# A minibinder against 5-hydroxyisourate hydrolase

The target is 5-hydroxyisourate hydrolase, an enzyme of uric acid breakdown, and the binder is a helical miniprotein of 65 residues.

Target sequence: MTQVVTISTHVLNTATGKPQKGVPVKLEVLTGNGSTWDQVSAESIETNSDGRIDSPFKHTLAVNENTATFRLRFETKDASVFYPYVEIVFVVQRTTGEDKQHLHIPLLLSPYAYSTYRGS

Starting binder sequence: HMSLREARRFARELYRESVGRMKRPFDKELGPQVLAVLINLYIPKGDAEKFKEVARHIMESLASN

Predicted structure:
Amino acid sequence: MTQVVTISTHVLNTATGKPQKGVPVKLEVLTGNGSTWDQVSAESIETNSDGRIDSPFKHTLAVNENTATFRLRFETKDASVFYPYVEIVFVVQRTTGEDKQHLHIPLLLSPYAYSTYRGS
Amino acid sequence: HMSLREARRFARELYRESVGRMKRPFDKELGPQVLAVLINLYIPKGDAEKFKEVARHIMESLASN
């Protein structure tokens, strides 16, 4: 059974309390025995006026894949002087007996700090 | 001037007022985590009014849409 993994995000500015519009975001997956990052989407998706992406990223785990390692890249140069980009690397484990799972990986952006969390 | 205890109480009350309007389970999970981040950013600096302002804006962002 293949499994579709969907990944959503939300960019929030903790200095203003407002969503961060216009941040290009892309998702990459680690391939080649852990050596190469392949793009999951053909192009970056910009955050909308709510600081979210309009559609989640999608990646399919093949029948023989139990994990995948992802990298979210946020191009933050227009929102942050200190952080021209932020990359968040994380591992997703296949959920046994399910054909899909969803993860929410937000970016909380401050002038000299950022935080992320895993939601579902 | 606000203590850490007072900030945590404010955060719990604000979250309680907001969570019923959040549509997505992950926004409900995120709310307390964001409020904890805001406490750590502002309360040690003595910036309680900014903490409250930003906390309200973020809860509104999670509660809209």

The target's site combines strand residues, including His10, Leu12, His104 and Leu108, with loops carrying Thr14 to Thr16, Asp50 and Arg52, and Tyr117 to Ser120. The binder faces it mainly with its second and third helices.

All structures and binding changes here are computed rather than measured, reflecting how a structure prediction model rates each interface. Each mutant is made from, and compared with, the working design, meaning the best sequence so far. Substitutions always refer to the binder.

## Around the target's Thr14 loop

Is Leu30Ala together with Val54Leu deleterious to binding?

Prediction: Yes, the pair is deleterious. Binder Leu30, in helix 2, rests against target Pro106 and Tyr117, while Val54, in helix 3, meets target Thr14 and Gly17. The mutant cannot be placed reliably. Alanine may leave a gap or leucine may crowd the loop, but their effects cannot be separated.

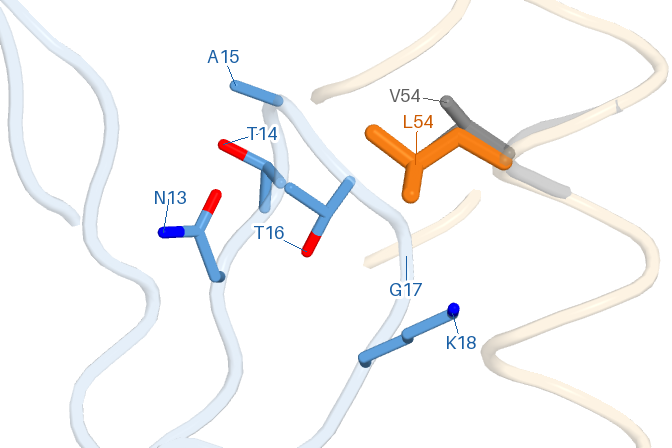
Val54Leu overlaid on the earlier pose, with the old side chain gray, the new one orange and target Asn13 through Lys18 blue. Throughout, dashed lines are the polar contacts of just the one model drawn; the text follows the consensus of the predictions, so the two can differ.

If the working design acquires His57Trp, which direction does binding move?

Prediction: Downward, most likely. His57, in binder helix 3, hydrogen-bonds to the backbone of target Thr16 and lies against Gly17. No dependable pose emerges with tryptophan, whose broad, rigid ring may fit poorly against this backbone.

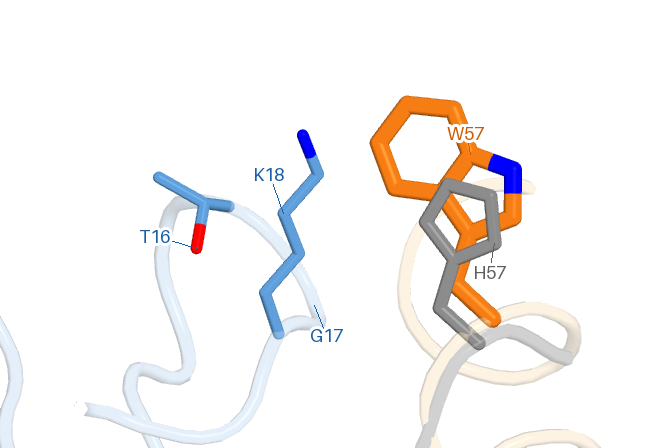
His57Trp beside target Thr16, Gly17 and Lys18.

In which direction does Leu38Tyr shift affinity?

Prediction: Downward; affinity likely drops sharply. Leu38, in binder helix 2, sits against target Thr14. The mutant's placement is uncertain, perhaps because a space suited to leucine cannot hold a longer aromatic side chain.

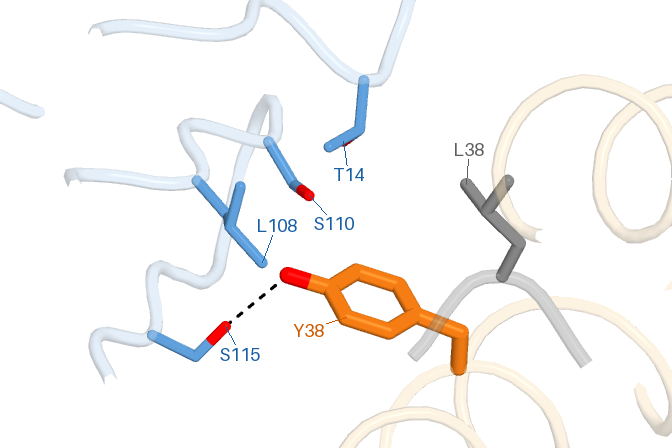
Leu38Tyr among target Thr14, Leu108, Ser110 and Ser115.

Would dropping Lys50Phe from the panel mean missing a better binder?

Prediction: No, drop it; expected binding declines steeply. Lys50, in binder helix 3, only grazes target Ala15, and the mutant has no convincing bound arrangement. So slight a contact does not explain so large a loss.

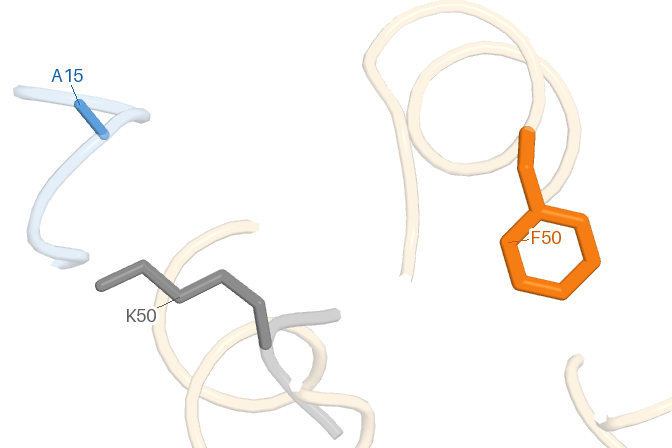
Lys50Phe overlaid on the earlier pose near target Ala15.

Is Val54Leu combined with His57Asp harmful to binding?

Prediction: Yes, it is harmful, and the starting sequence remains the working design. The original residues cover target Thr14, Thr16 and Gly17, whereas the mutant cannot be positioned with confidence. Aspartate may be too short to reach the Thr16 backbone. Val54Leu has now appeared in two losing pairs, but never alone, so its share is unknown.

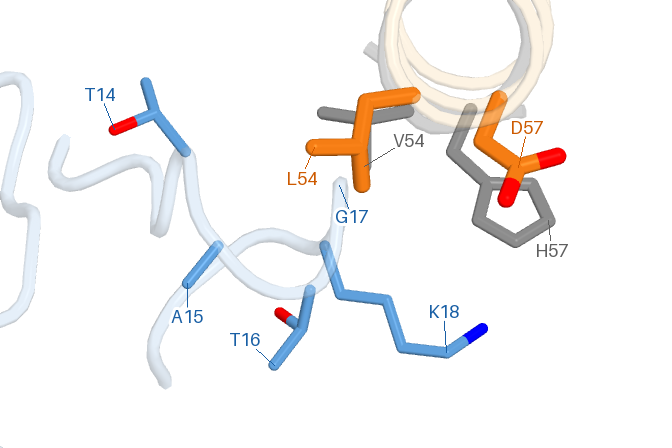
Val54Leu and His57Asp alongside target Thr14 through Lys18.

Suppose the working design acquires Ile58Leu. Which way does binding move?

Prediction: Upward, most likely, and Ile58Leu is carried forward. In binder helix 3, isoleucine touches target Thr14 and Gly17; leucine keeps both and adds Leu12 and Lys18. Two hydrogen bonds disappear, one between this position's backbone and that of target Gly17, the other from binder His57 to target Thr16. Moving the side chain's branch outward seems to improve packing enough to compensate.

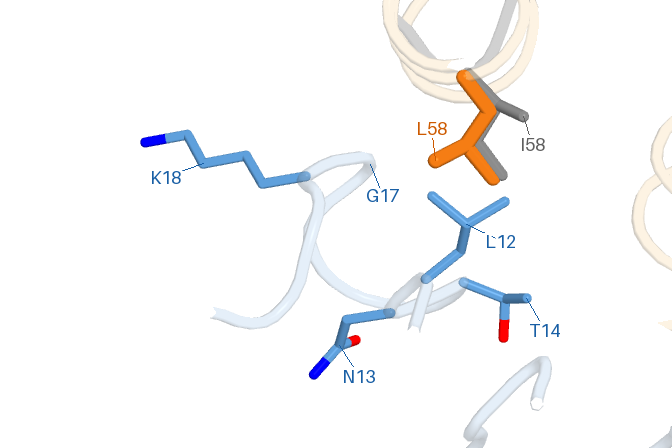
Ile58Leu with target Leu12, Asn13, Thr14, Gly17 and Lys18.

## Around the target's His104 and Arg52

Which way do Phe26Glu and Ser61Val together shift affinity?

Prediction: Upward; affinity likely rises greatly, and both join the working design. Phe26, in binder helix 2, contacts target His102, His104, Gly119 and Ser120, while glutamate retains only His104. In helix 3, Ser61 merely brushes target His10, Leu12, Pro19 and Arg52, whereas valine settles against Pro19. Binder Leu30 also loses touch with target Tyr117. Glutamate may suit the polar surroundings and valine the nonpolar proline ring, but neither can be credited alone.

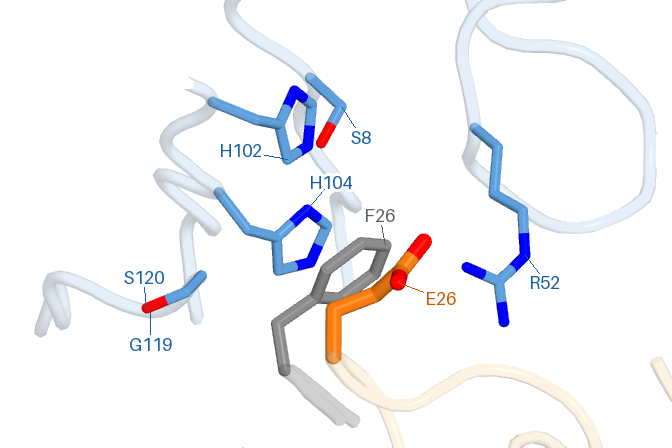
Phe26Glu near target Arg52, His102, His104, Gly119 and Ser120.

Would leaving out Glu26Asn mean overlooking a better binder?

Prediction: No; modelled binding declines. Asparagine still lies against target His104, and binder Glu29 even gains a hydrogen bond to target Ser120. The contacts do not account for the loss, though glutamate's charge or reach may matter.

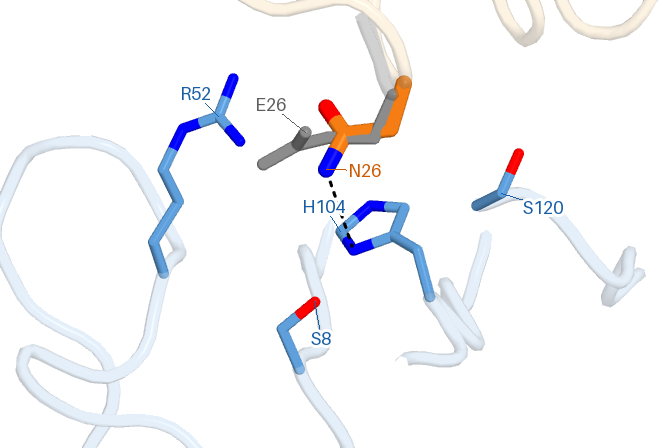
Glu26Asn with target Ser8, Arg52, His104 and Ser120.

Is Arg24Gln deleterious to binding?

Prediction: Yes, deleterious. Arg24, in a binder loop, leans on target Arg52 despite their shared positive charge. Glutamine removes that repulsion but keeps no lasting contact with the target. Arginines can stack their flat ends together, and such packing may outweigh the charge penalty.

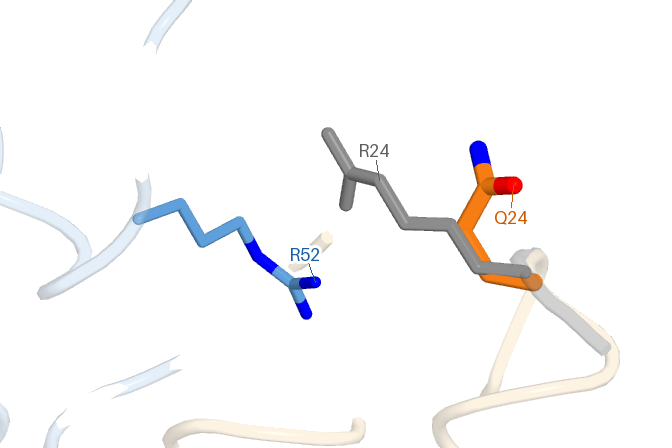
Arg24Gln opposite target Arg52.

If the working design takes on Glu26Asp and Leu62Thr, where does binding go?

Prediction: Far downward, most likely. Binder Glu26 meets target His104, while Leu62, in helix 3, only skims target His10, Leu12 and Arg52. The mutant has no trustworthy pose. Aspartate keeps the charge but shortens the reach, and threonine may weaken the helix; either could be responsible.

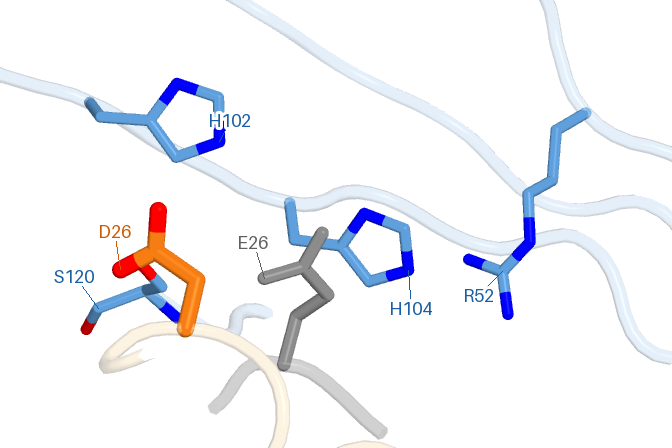
Glu26Asp overlaid on the earlier pose near target Arg52, His102, His104 and Ser120.

In which direction does Asp27Pro move affinity?

Prediction: Downward; affinity likely falls a long way. Asp27, in binder helix 2, forms a salt bridge with target Arg52. Proline has no charge and can distort a helix, and either property might explain why the mutant finds no clear placement.

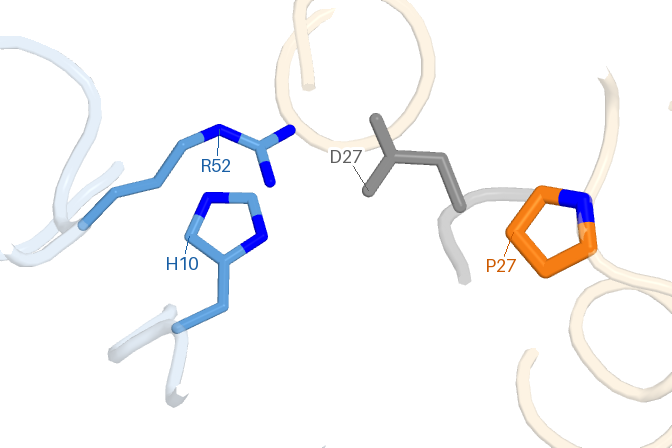
Asp27Pro overlaid on the earlier pose beside target His10 and Arg52.

## Around the target's Pro106 and Leu12

Would setting Leu30Ser aside cost us a better binder?

Prediction: No; computed binding is much weaker. Binder Leu30 makes a nonpolar contact with target Pro106, and the serine mutant cannot be docked reliably. A small polar group probably leaves that surface poorly covered.

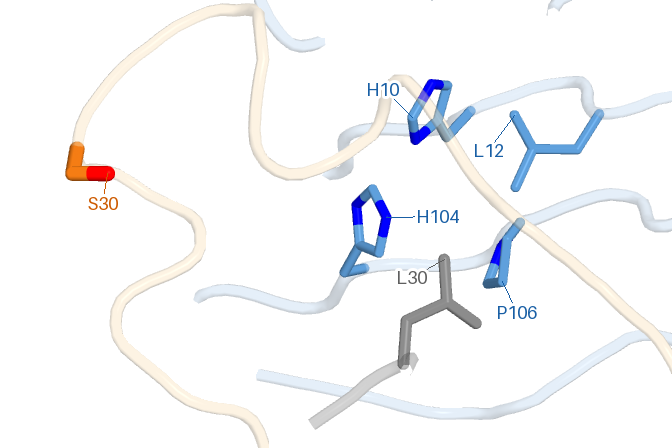
Leu30Ser overlaid on the earlier pose among target His10, Leu12, His104 and Pro106.

Does Leu58Glu damage binding?

Prediction: Yes, severely. Binder Leu58 nestles among target Leu12, Thr14, Gly17 and Lys18. With glutamate the bound arrangement is uncertain. Burying a charge here plausibly costs more than any attraction to the lysine repays.

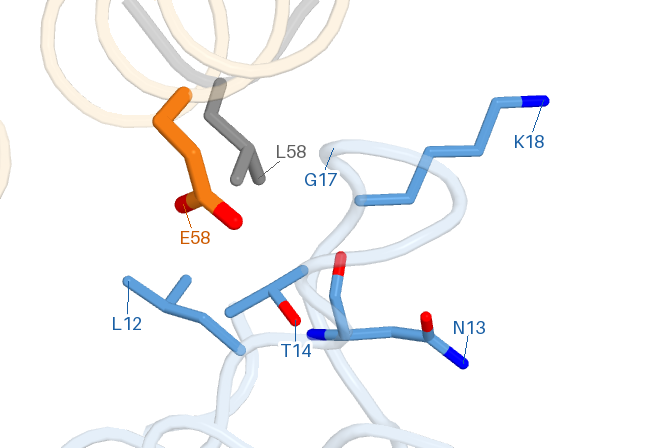
Leu58Glu facing target Leu12, Asn13, Thr14, Gly17 and Lys18.

Suppose Asp27Met and Leu30Ile arrive together. Which direction does binding take?

Prediction: Steeply downward, most likely, with no dependable pose. Methionine cannot reproduce the salt bridge to target Arg52, and isoleucine, though still nonpolar, presents a different shape to target Pro106. Losing the bridge would fit the Asp27Pro result, but this pair does not isolate the cause.

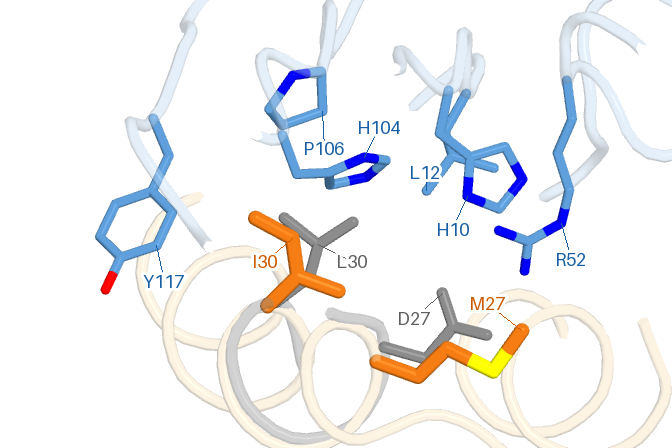
Asp27Met and Leu30Ile overlaid on the earlier pose near target Arg52, His104, Pro106 and Tyr117.

## Across the target's Thr16, Tyr117 and Arg52 loops

Which way does His57Arg shift affinity?

Prediction: Upward; affinity likely rises, and the substitution is kept. In the working design, His57 touches only target Gly17. Arginine preserves that contact and restores the hydrogen bond to the target's Thr16 backbone, although it approaches the like charge of target Lys18. A long, flexible donor may reach this backbone more easily than histidine, tryptophan or aspartate.

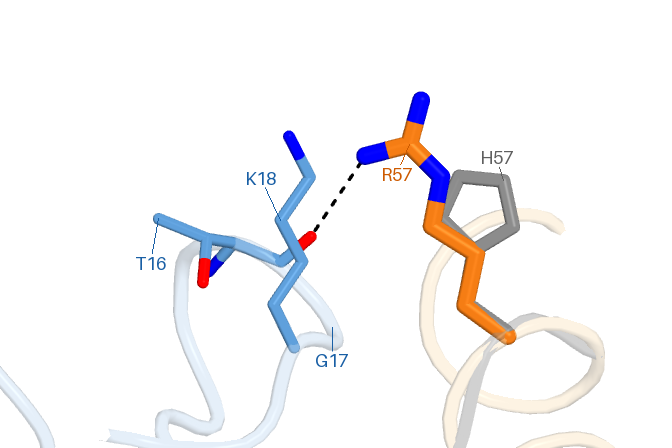
His57Arg beside target Thr16, Gly17 and Lys18.

Would dropping the mutant with Gln33Phe and Asn65Gln mean missing a better binder?

Prediction: Yes, keep it; it is expected to bind better and becomes the working design. In binder helix 2, Gln33 touches only target Tyr117, while phenylalanine also covers Leu108, Ser115 and Thr116. At the binder's end, Asn65 lies against target Asp50 and hydrogen-bonds to it and to Arg52. Glutamine keeps these contacts and adds bonds to target His10 and the Asp50 backbone. Binder Leu30 also regains target Tyr117. Broader packing and longer polar reach may both help, in unknown proportions.

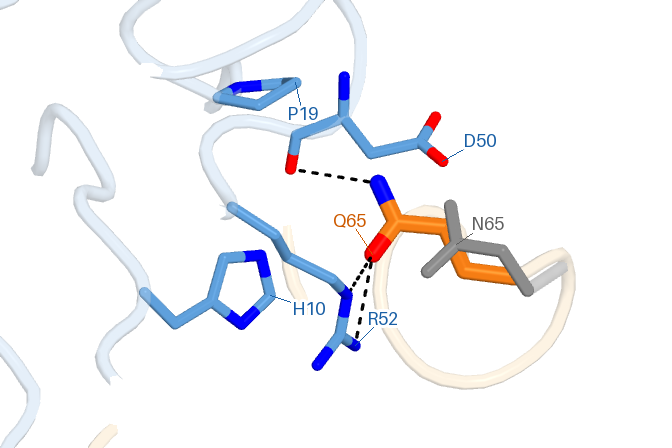
Asn65Gln with target His10, Pro19, Asp50 and Arg52.

Is Leu30Met paired with Val54Arg deleterious to binding?

Prediction: Yes, deleterious. Methionine retains target Pro106 and Tyr117 and adds His10, Leu12 and His104. Arginine trades valine's contact with target Thr14 for Ala15 and Thr16, hydrogen-bonding to the Ala15 backbone. Meanwhile, binder Lys50 loses the bond it has formed with that backbone, binder Glu29 leaves target Tyr117, and binder Arg57 again sits near the positive charge of target Lys18. These disturbances may outweigh the new contacts, though neither substitution can be blamed alone.

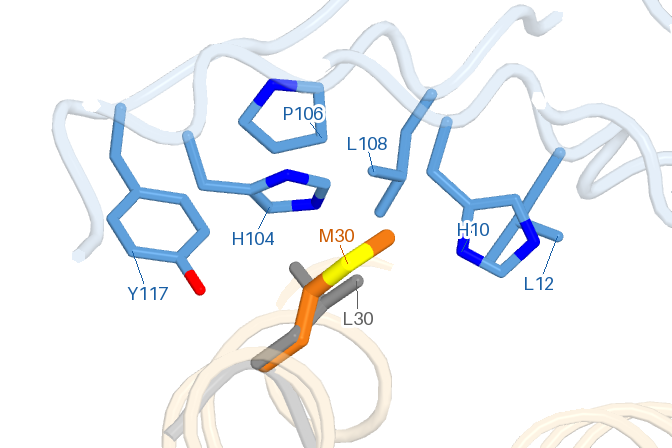
Leu30Met among target His10, Leu12, His104, Pro106, Leu108 and Tyr117.

If the working design acquires Arg24Met, which direction does binding move?

Prediction: Sharply downward, most likely. Binder Arg24 rests on target Arg52, and with methionine no reliable complex emerges. Together with Arg24Gln, this suggests that neither a neutral polar group nor a nonpolar chain replaces arginine's flat, charged end.

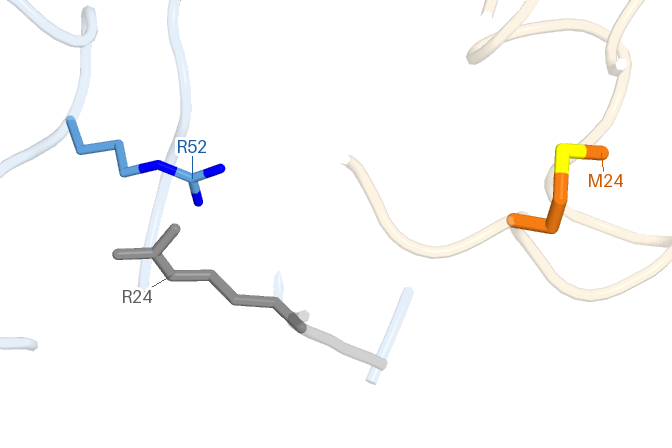
Arg24Met overlaid on the earlier pose opposite target Arg52.

## The interface as a whole

The best design in the series carries Phe26Glu, Gln33Phe, His57Arg, Ile58Leu, Ser61Val and Asn65Gln. It is predicted to bind far better than the start, and its interface is modelled with confidence.

Final binder sequence: HMSLREARRFARELYRESVGRMKRPEDKELGPFVLAVLINLYIPKGDAEKFKEVARRLMEVLASQ

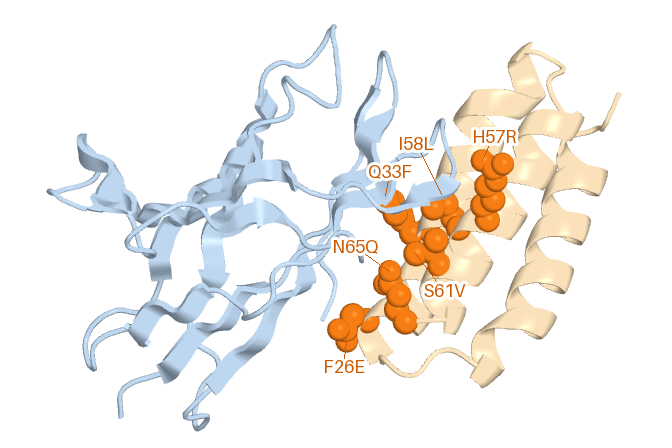
The whole final complex, with the target pale blue, the binder pale orange and side chains that differ from the start as orange spheres.

Along binder helix 2, the predictions favor nonpolar side chains: Leu30 against target Pro106 and Tyr117, Leu38 against target Thr14, and Phe33 spanning target Leu108 and Tyr117. Binder Val34, Val37, Leu41 and Tyr42 extend this face but are untested. On helix 3, they favor leucine at 58 against target Leu12 and Thr14, and arginine at 57 as a flexible donor to the target's Thr16 backbone, with Lys50 and Val54 retained.

Around target Arg52 and His104, the predictions favor charged and polar partners: Arg24 for packing, Asp27 for the salt bridge, glutamate over asparagine at 26, and Gln65 for hydrogen bonds. The gains from Glu26 with Val61, and from Phe33 with Gln65, belong to each pair jointly.

The predictions disfavor large aromatic replacements at binder positions 38, 50 and 57, a small polar residue at 30, an acid at 58, proline at 27, and trading Arg24 for a neutral residue, even though it faces a like charge.